# Substitutions in a nanobody against a DUF2267 protein

The target is a DUF2267 domain-containing protein from Sphingomonadales.

Target sequence, possibly a single domain: MVGNRSRTYRLHLSSEGTDLFLACHYRLARIARSFIPYGATLSVALLLMGSVDTDELVAELTMPSLKKLVGNEEHYVGASAQLKPFAGAILERIAASDHIDARPTVAKLHVAAIAIMAASEDRALARAFQRLSGAFQQG

Starting nanobody, numbered sequentially along the chain: QVQLVESGGGLVQPRGSLRLSCAASGFVSSILYMSWYRQAPGKEREMVSTIVIVSSFKNYSDSVKGRFTISRDNAKNTVYLHMNSLKPEDTAVYYCNAYTLPESPWGQGTQVTVSS

Folding the sequences together gives this model.
Amino acid sequence: MVGNRSRTYRLHLSSEGTDLFLACHYRLARIARSFIPYGATLSVALLLMGSVDTDELVAELTMPSLKKLVGNEEHYVGASAQLKPFAGAILERIAASDHIDARPTVAKLHVAAIAIMAASEDRALARAFQRLSGAFQQG
Amino acid sequence: QVQLVESGGGLVQPRGSLRLSCAASGFVSSILYMSWYRQAPGKEREMVSTIVIVSSFKNYSDSVKGRFTISRDNAKNTVYLHMNSLKPEDTAVYYCNAYTLPESPWGQGTQVTVSS
Repeated sequence: MVGNRSRTYRLHLSSEGTDLFLACHYRLARIARSFIPYGATLSVALLLMGSVDTDELVAELTMPSLKKLVGNEEHYVGASAQLKPFAGAILERIAASDHIDARPTVAKLHVAAIAIMAASEDRALARAFQRLSGAFQQG
Repeated sequence: QVQLVESGGGLVQPRGSLRLSCAASGFVSSILYMSWYRQAPGKEREMVSTIVIVSSFKNYSDSVKGRFTISRDNAKNTVYLHMNSLKPEDTAVYYCNAYTLPESPWGQGTQVTVSS
């Protein structure tokens, strides 16, 4: 699969979730020293989440406070079409765990990824950003 | 503006415990996440732990995971670092950082010394 195919991803964020996403985007853009697409930020967030241990990820996805980042602000970002199966693989790993009552929504998965990115240090952001050109060929 | 004041540092024996506090004041509603960093002499400042304020998501560096816990008291606008099983390698100045757009103010730091 060639990494030049893209698609649109829909984010459902609260105002707090949008602020957190924009903070992550600002940090990533500074690391990149360029105007990067918003889809690069979602891509880095999901790459970082993919590296989180399953038990830790399930614990965070079941926290009631995570819902405070989900809301009615709809935002659309373009990123590699490969991001969808990548996110699907994370969902499959979570589903294989016996510790979750219900499959998390895509909206919860997105805000969990954004929170993980926000809590990650700049070195992790930089490494994940460099992996984008190898993994998804998106900036 | 946001101001941060750290406290709770000191001298402790190996395998001892300390609790650091970071009290935030000013425009605290602008804070998106708060972090503890540390810097040992001759080394770069490194992240220790971060808490995302709204969601309470918490992250730890590998070197402290399982030994340190970050927590927050909403009523006091204060973040804590509970440090257990302290090692000489934990000796450093510990700094609190708050992330707001566009600034990330730092506290002045608190010294933690674990005797060898």

All structures and changes in binding described here were predicted by a computational model, not measured.

## Round 1: L32F/T50R/V54L/P102L

Our model suggested that L32F/T50R/V54L/P102L greatly hindered recognition of the target. In CDR2, Arg50 hydrogen-bonded to the target backbone at Ala118 and Ser120, but brought its positive charge close to the target's Arg27, a plausible source of repulsion. Leu54 lost valine's contact with target Lys68, Phe32 in CDR1 added one with Ala23, and position 102 stayed clear of the interface. No single substitution could be blamed.

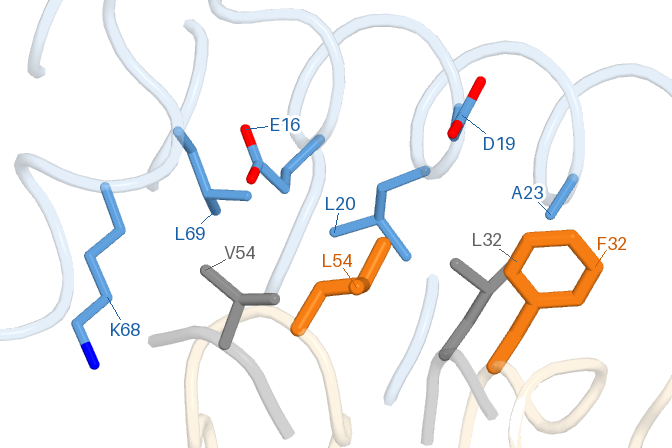
V54L and L32F near target Glu16, Asp19, Ala23, Lys68 and Leu69, with old side chains gray, new ones orange and target residues blue. Here and below, any dashes link polar atoms that lie close in one sampled model; the text follows the consensus of the predictions, so the two can differ.

## Round 2: Y99F

The Y99F variant looked like a worse binder than the running best in the prediction. This CDR3 ring still lay against the target's Ala23 and Arg27 after losing its hydroxyl, and now touched Tyr26 too. The contacts did not explain the decline.

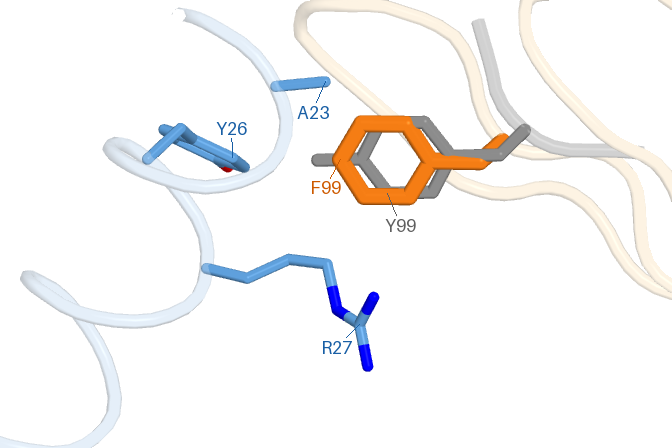
Y99F beside target Ala23, Tyr26 and Arg27.

## Round 3: Y33W

On this prediction, Y33W would make binding stronger, and it became the running best. Tyr33 in CDR1 had rested on the target's Leu20 and Ala118 and hydrogen-bonded to Arg27. Tryptophan gave up that bond but packed against all three residues and Ala23 as well. The broader ring probably covered this largely nonpolar helical surface more fully.

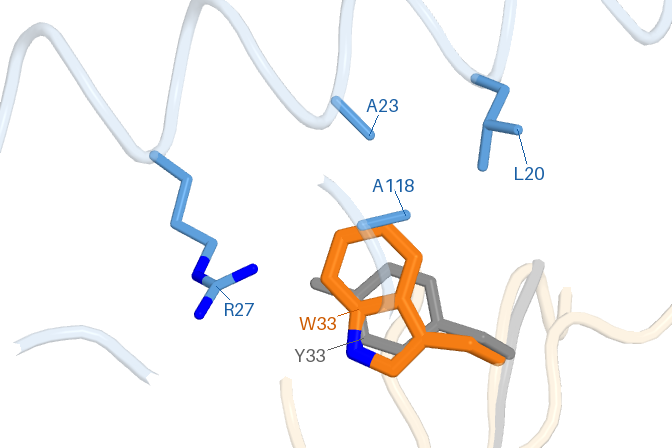
Y33W with target Leu20, Ala23, Arg27 and Ala118.

## Round 4: Y99F

With Trp33 in place, our model suggested that Y99F did not appreciably affect recognition. The ring kept target Ala23 and exchanged Arg27 for Tyr26, apparently an even trade. Tyr99 was retained.

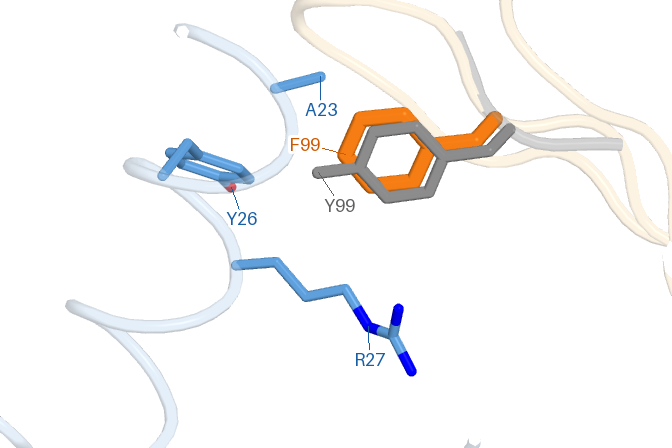
Y99F shown against target Ala23, Tyr26 and Arg27.

## Round 5: F57Y

The F57Y variant looked like a better binder in the model and was carried forward. The CDR2 ring kept its seat on the target's Glu60, Ala115, Ile116 and Ala119, while the new hydroxyl hydrogen-bonded to Glu56. A salt bridge from the nanobody's framework Lys65 to that glutamate disappeared. A hydrogen bond from an already well-packed ring seemed to be worth more.

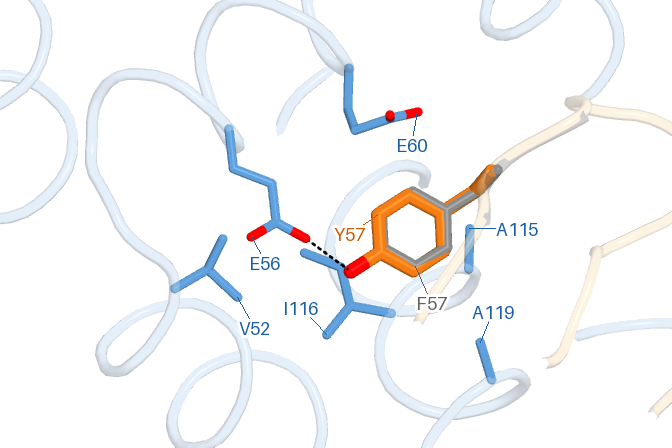
F57Y among target Glu56, Glu60, Ala115, Ile116 and Ala119.

## Round 6: V52I

V52I was predicted to weaken binding. Val52 in CDR2 had fitted against the target's Leu20 and Ala115. Isoleucine kept Leu20 but met Ala118 and Ala119 in place of Ala115, while the nanobody's Tyr99 regained contact with Arg27. The extra carbon may have been too much for a snug site, and valine stayed.

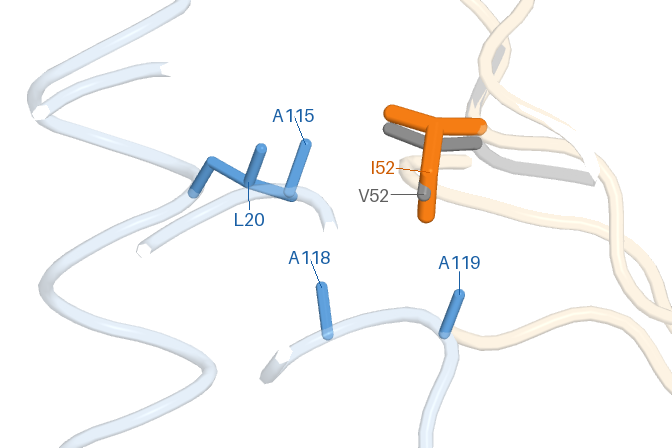
V52I near target Leu20, Ala115, Ala118 and Ala119.

## Round 7: Y99F

Tried on the design carrying Trp33 and Tyr57, Y99F left predicted recognition essentially unchanged. Tyrosine here touched only the target's Ala23. Phenylalanine added Tyr26 without evident benefit and was not adopted.

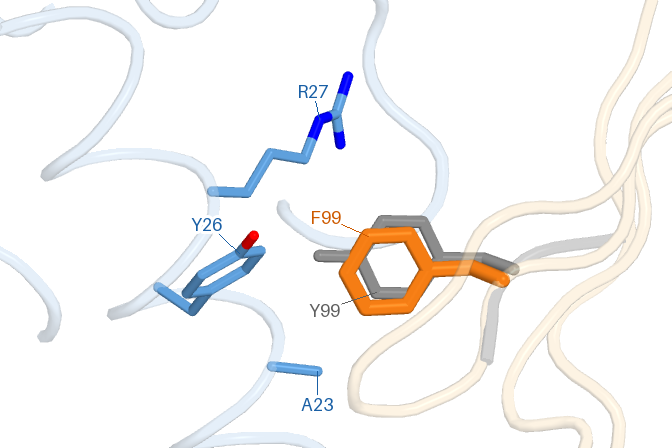
Y99F alongside target Ala23, Tyr26 and Arg27.

## Round 8: L101P

In the model, L101P looked like neither a better nor a worse binder than the running best. Leu101 in CDR3 had leaned on the target's Ala23 and Tyr26, whereas proline made no lasting contact. Leucine was kept, although its packing apparently contributed little.

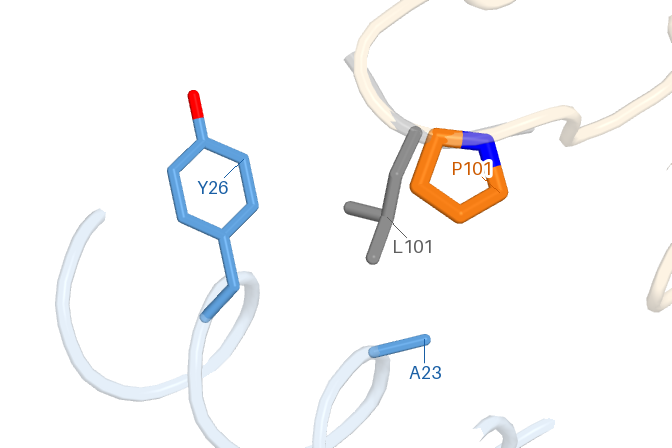
L101P near target Ala23 and Tyr26.

## Round 9: S55I/S56L/Y57R/Y99F

On this prediction, S55I/S56L/Y57R/Y99F would make binding much weaker. Arg57 formed salt bridges with the target's Glu56 and Glu60 but lost the ring's packing on Ile116 and Ala119, and the nanobody's Val52 slipped from Ala115 toward Ala118 and Ala119. Ile55 preserved the backbone hydrogen bond to target Ser65, Leu56 had no stable partner, and Phe99 again reached Tyr26. Losing the ring at 57 was a likely cause, though not isolated here.

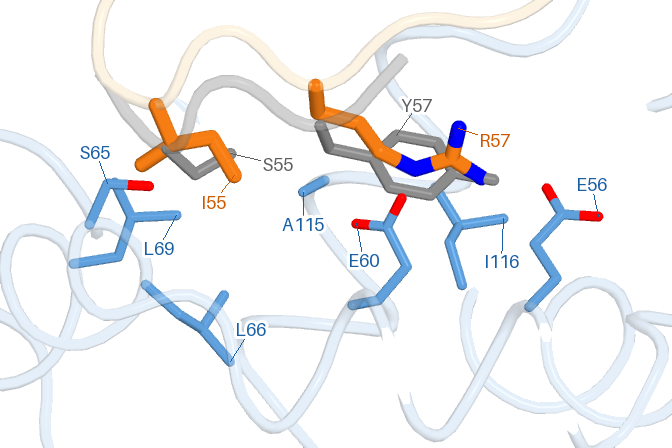
Y57R and S55I with target Glu56, Glu60, Ser65, Leu66, Leu69, Ala115 and Ile116.

## Round 10: V52I/S55G/S56R/L101Y

Our model suggested that V52I/S55G/S56R/L101Y severely impaired recognition. It could not place this variant reliably, so there were no new contacts to interpret. V52I had already been unfavorable alone, and glycine may have loosened the CDR2 segment where Ser55 met the target's Ser65, Leu66 and Leu69.

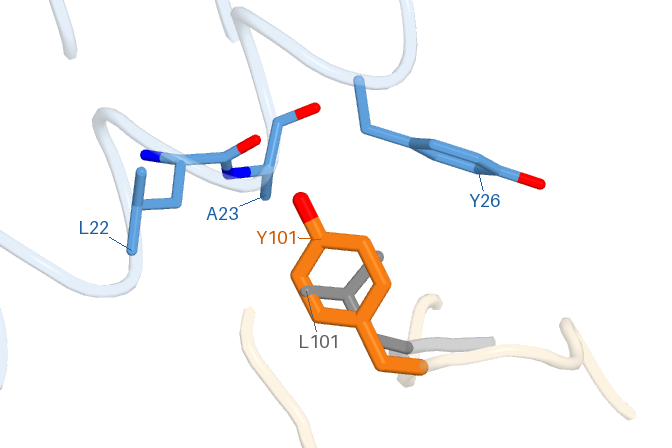
L101Y near target Leu22, Ala23 and Tyr26.

## Round 11: S56H/Y99F/P102A/S104R

The S56H/Y99F/P102A/S104R variant was predicted to be a better binder, and all four substitutions entered the running best. His56 packed against target Ser65, which serine had only grazed. In CDR3, Phe99 covered Ala23, Tyr26 and Arg27, and Arg104 reached Tyr26, where serine had made no stable contact. Leu101 shifted from Tyr26 toward Asp19, while Ala102 stayed off the target. Arginine pairs well with aromatic rings, but the credit could not be divided among the four.

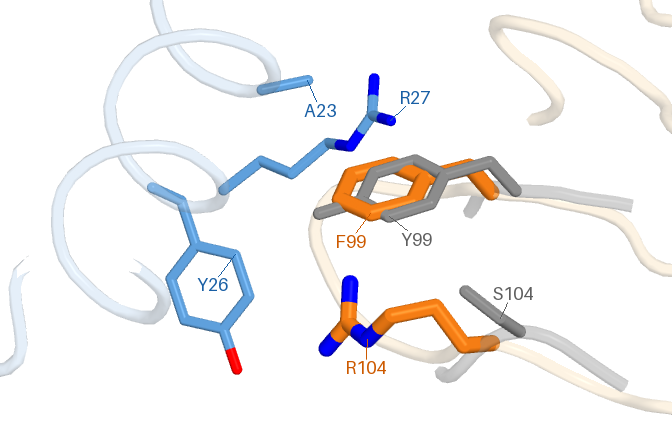
Y99F and S104R around target Ala23, Tyr26 and Arg27.

## Round 12: T50S/Y57S/F99Y/R104P

T50S/Y57S/F99Y/R104P was expected to weaken binding sharply, and yielded no trustworthy binding mode. The substitutions removed the Tyr57 ring, trimmed Thr50 where it had touched target Ala119, and took away the arginine that had met Tyr26. Lost packing was a reasonable but unconfirmed explanation.

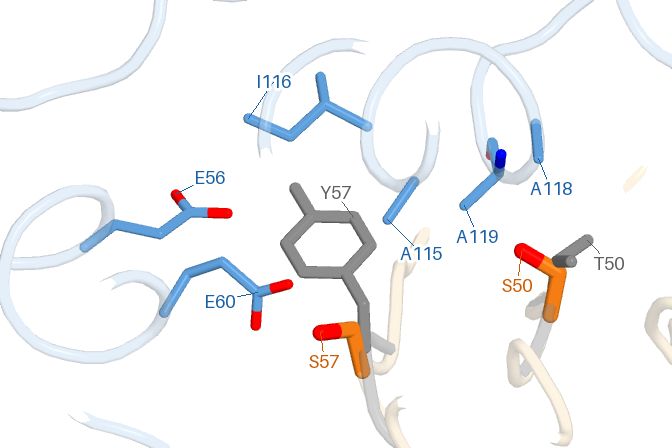
Y57S and T50S, overlaid on the earlier design's pose, near target Glu56, Glu60, Ile116 and Ala119.

## Round 13: L32T/S55G/Y57W/F99L

Our model suggested that L32T/S55G/Y57W/F99L strongly hindered recognition, again without a dependable placement. All four original residues had touched the target, across all three CDRs. Tryptophan may have fitted poorly where Tyr57 bonded to target Glu56, but the other substitutions could equally have been responsible.

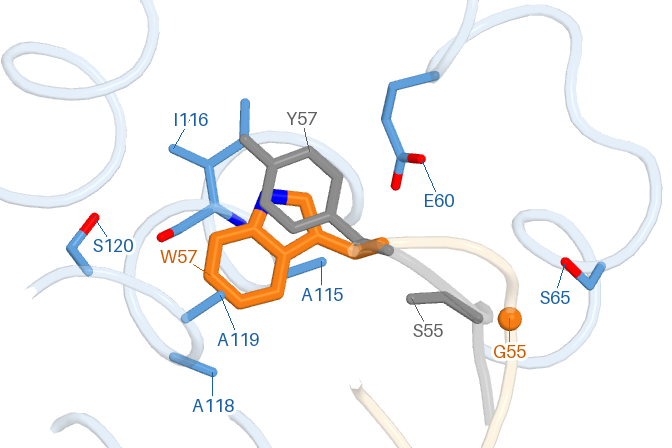
Y57W and S55G, superposed on the earlier design's pose, near target Glu60, Ser65, Ile116 and Ala119.

## Round 14: Y57K

The Y57K variant looked like a far worse binder in the prediction. Lysine formed a salt bridge with the target's Glu56 and still touched Glu60, Ala115 and Ile116, but lost Ala119. The nanobody's Val52 again picked up Ala118 and Ala119. This single substitution suggested that a flexible, charged chain could not replace a flat ring here, even beside two glutamates.

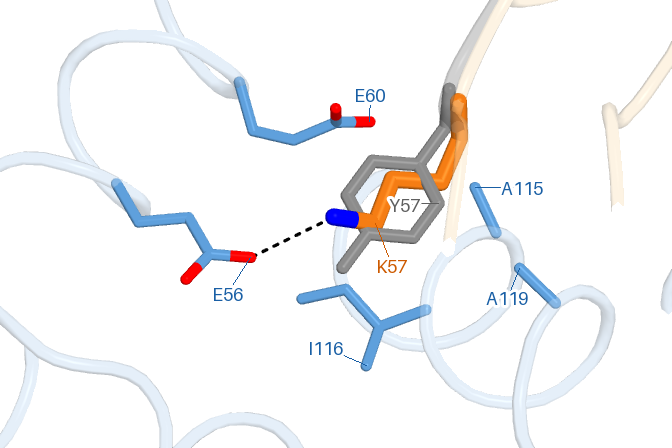
Y57K with target Glu56, Glu60, Ala115, Ile116 and Ala119.

## Round 15: F99Q

On this prediction, F99Q would make binding no different. Glutamine lost the ring's contacts with the target's Ala23, Tyr26 and Arg27, and the nanobody's Arg104 also let go of Tyr26. Phe99 stayed, but the result argued against this CDR3 patch being essential.

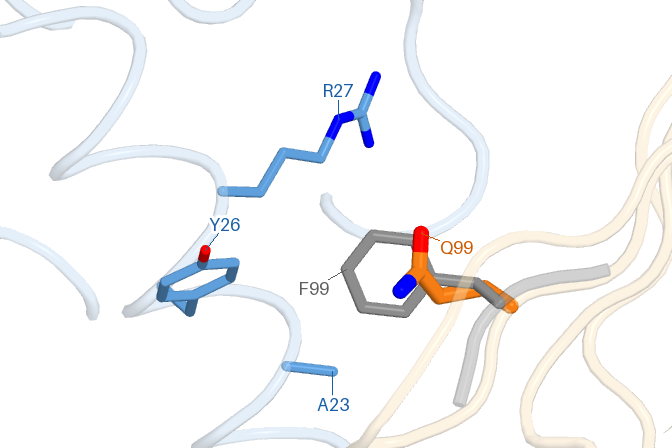
F99Q near target Ala23, Tyr26 and Arg27.

## Round 16: L32R

Our model suggested that L32R badly disrupted recognition. Leu32 had packed against the target's Asp19, so a salt bridge might have seemed within reach, yet no convincing complex emerged. Perhaps leucine helped shape CDR1, or arginine lacked room; there were no contacts to settle the question.

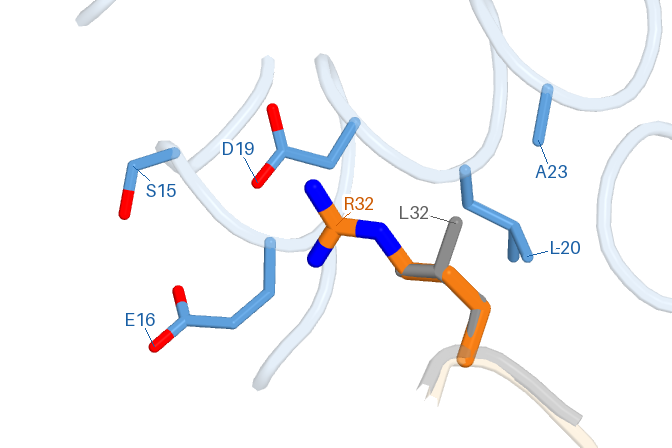
L32R, laid onto the earlier design's pose, near target Glu16, Asp19, Leu20 and Ala23.

## Round 17: T50L/Y57K/F99Y/L101Y

The T50L/Y57K/F99Y/L101Y variant looked like a much poorer binder to the model, which could not position it with confidence. Y57K had been very damaging alone and may have been enough. The effects of larger side chains at 50, beside target Ala119, and at 101, beside Asp19, Leu22 and Ala23, remained unresolved.

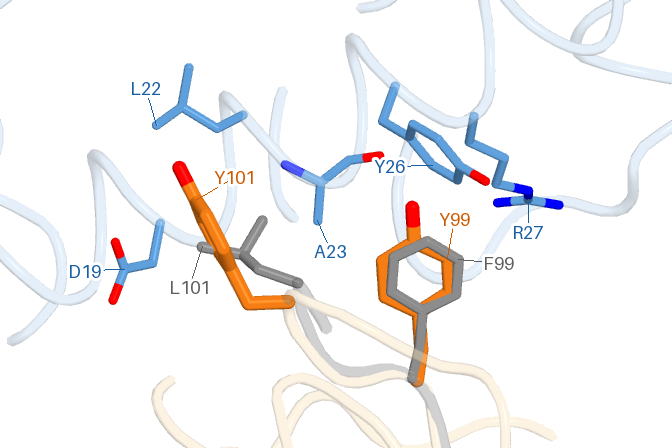
F99Y and L101Y, overlaid on the earlier design's pose, near target Asp19, Leu22, Ala23, Tyr26 and Arg27.

## Round 18: W33Y

The reversion W33Y was predicted to leave binding about the same. Tyrosine kept the target's Leu20 and Ala118, lost Ala23 and restored the hydrogen bond to Arg27, while the nanobody's Leu32 gained contact with Leu20. That may have compensated for the smaller ring. Trp33 was retained, though its earlier advantage appeared to depend on the surrounding sequence.

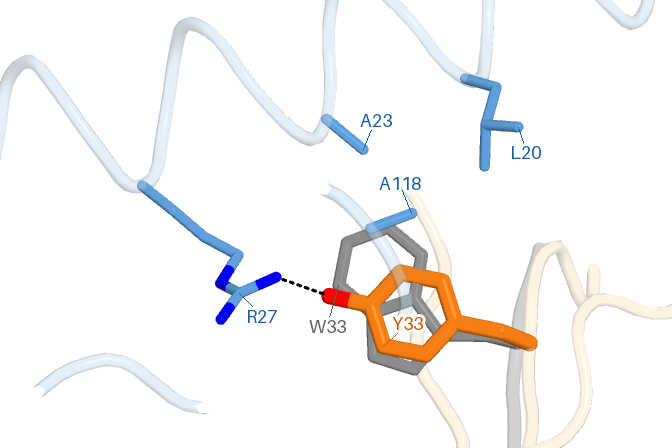
W33Y with target Leu20, Ala23, Arg27 and Ala118.

## The final design and what the target favors

The best design overall came from round 11 and carried Y33W/S56H/F57Y/Y99F/P102A/S104R. It had a confidently modelled interface and was predicted to bind far better than the starting nanobody.

Final sequence: QVQLVESGGGLVQPRGSLRLSCAASGFVSSILWMSWYRQAPGKEREMVSTIVIVSHYKNYSDSVKGRFTISRDNAKNTVYLHMNSLKPEDTAVYYCNAFTLAERPWGQGTQVTVSS

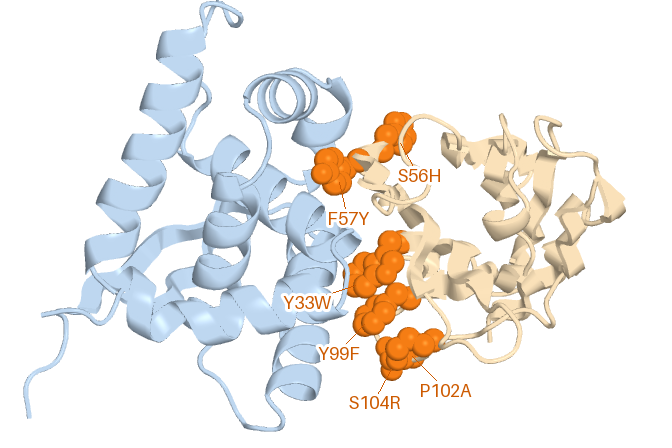
The whole final complex, with the target pale blue, the nanobody pale orange and side chains differing from the start as orange spheres.

The predictions favored aromatic rings over the target's nonpolar helical surfaces. The clearest preference was for tyrosine at nanobody position 57, packing on Ala115, Ile116 and Ala119 while hydrogen-bonding to Glu56. Position 33 suited a ring over Leu20 and Ala118, with tryptophan better early and tyrosine comparable later. Compact valine was preferred at 52, and leucine over arginine at 32.

Thr50, Val54, Ser55 and Asn59 completed the CDR2 contacts, the last two through hydrogen bonds to target Ser65 and Ala119, but none was tested alone. His56, Phe99, Ala102 and Arg104 were favored as a group, while positions 99 and 101 each tolerated losing their contacts.

The predictions argued against enlarging Val52, and against placing positive charges at 32 or 57 simply because acidic target residues lay nearby. Arginine at 50, close to the target's Arg27, was also suspect. At position 57 especially, modelled salt bridges did not make up for the loss of a well-seated ring.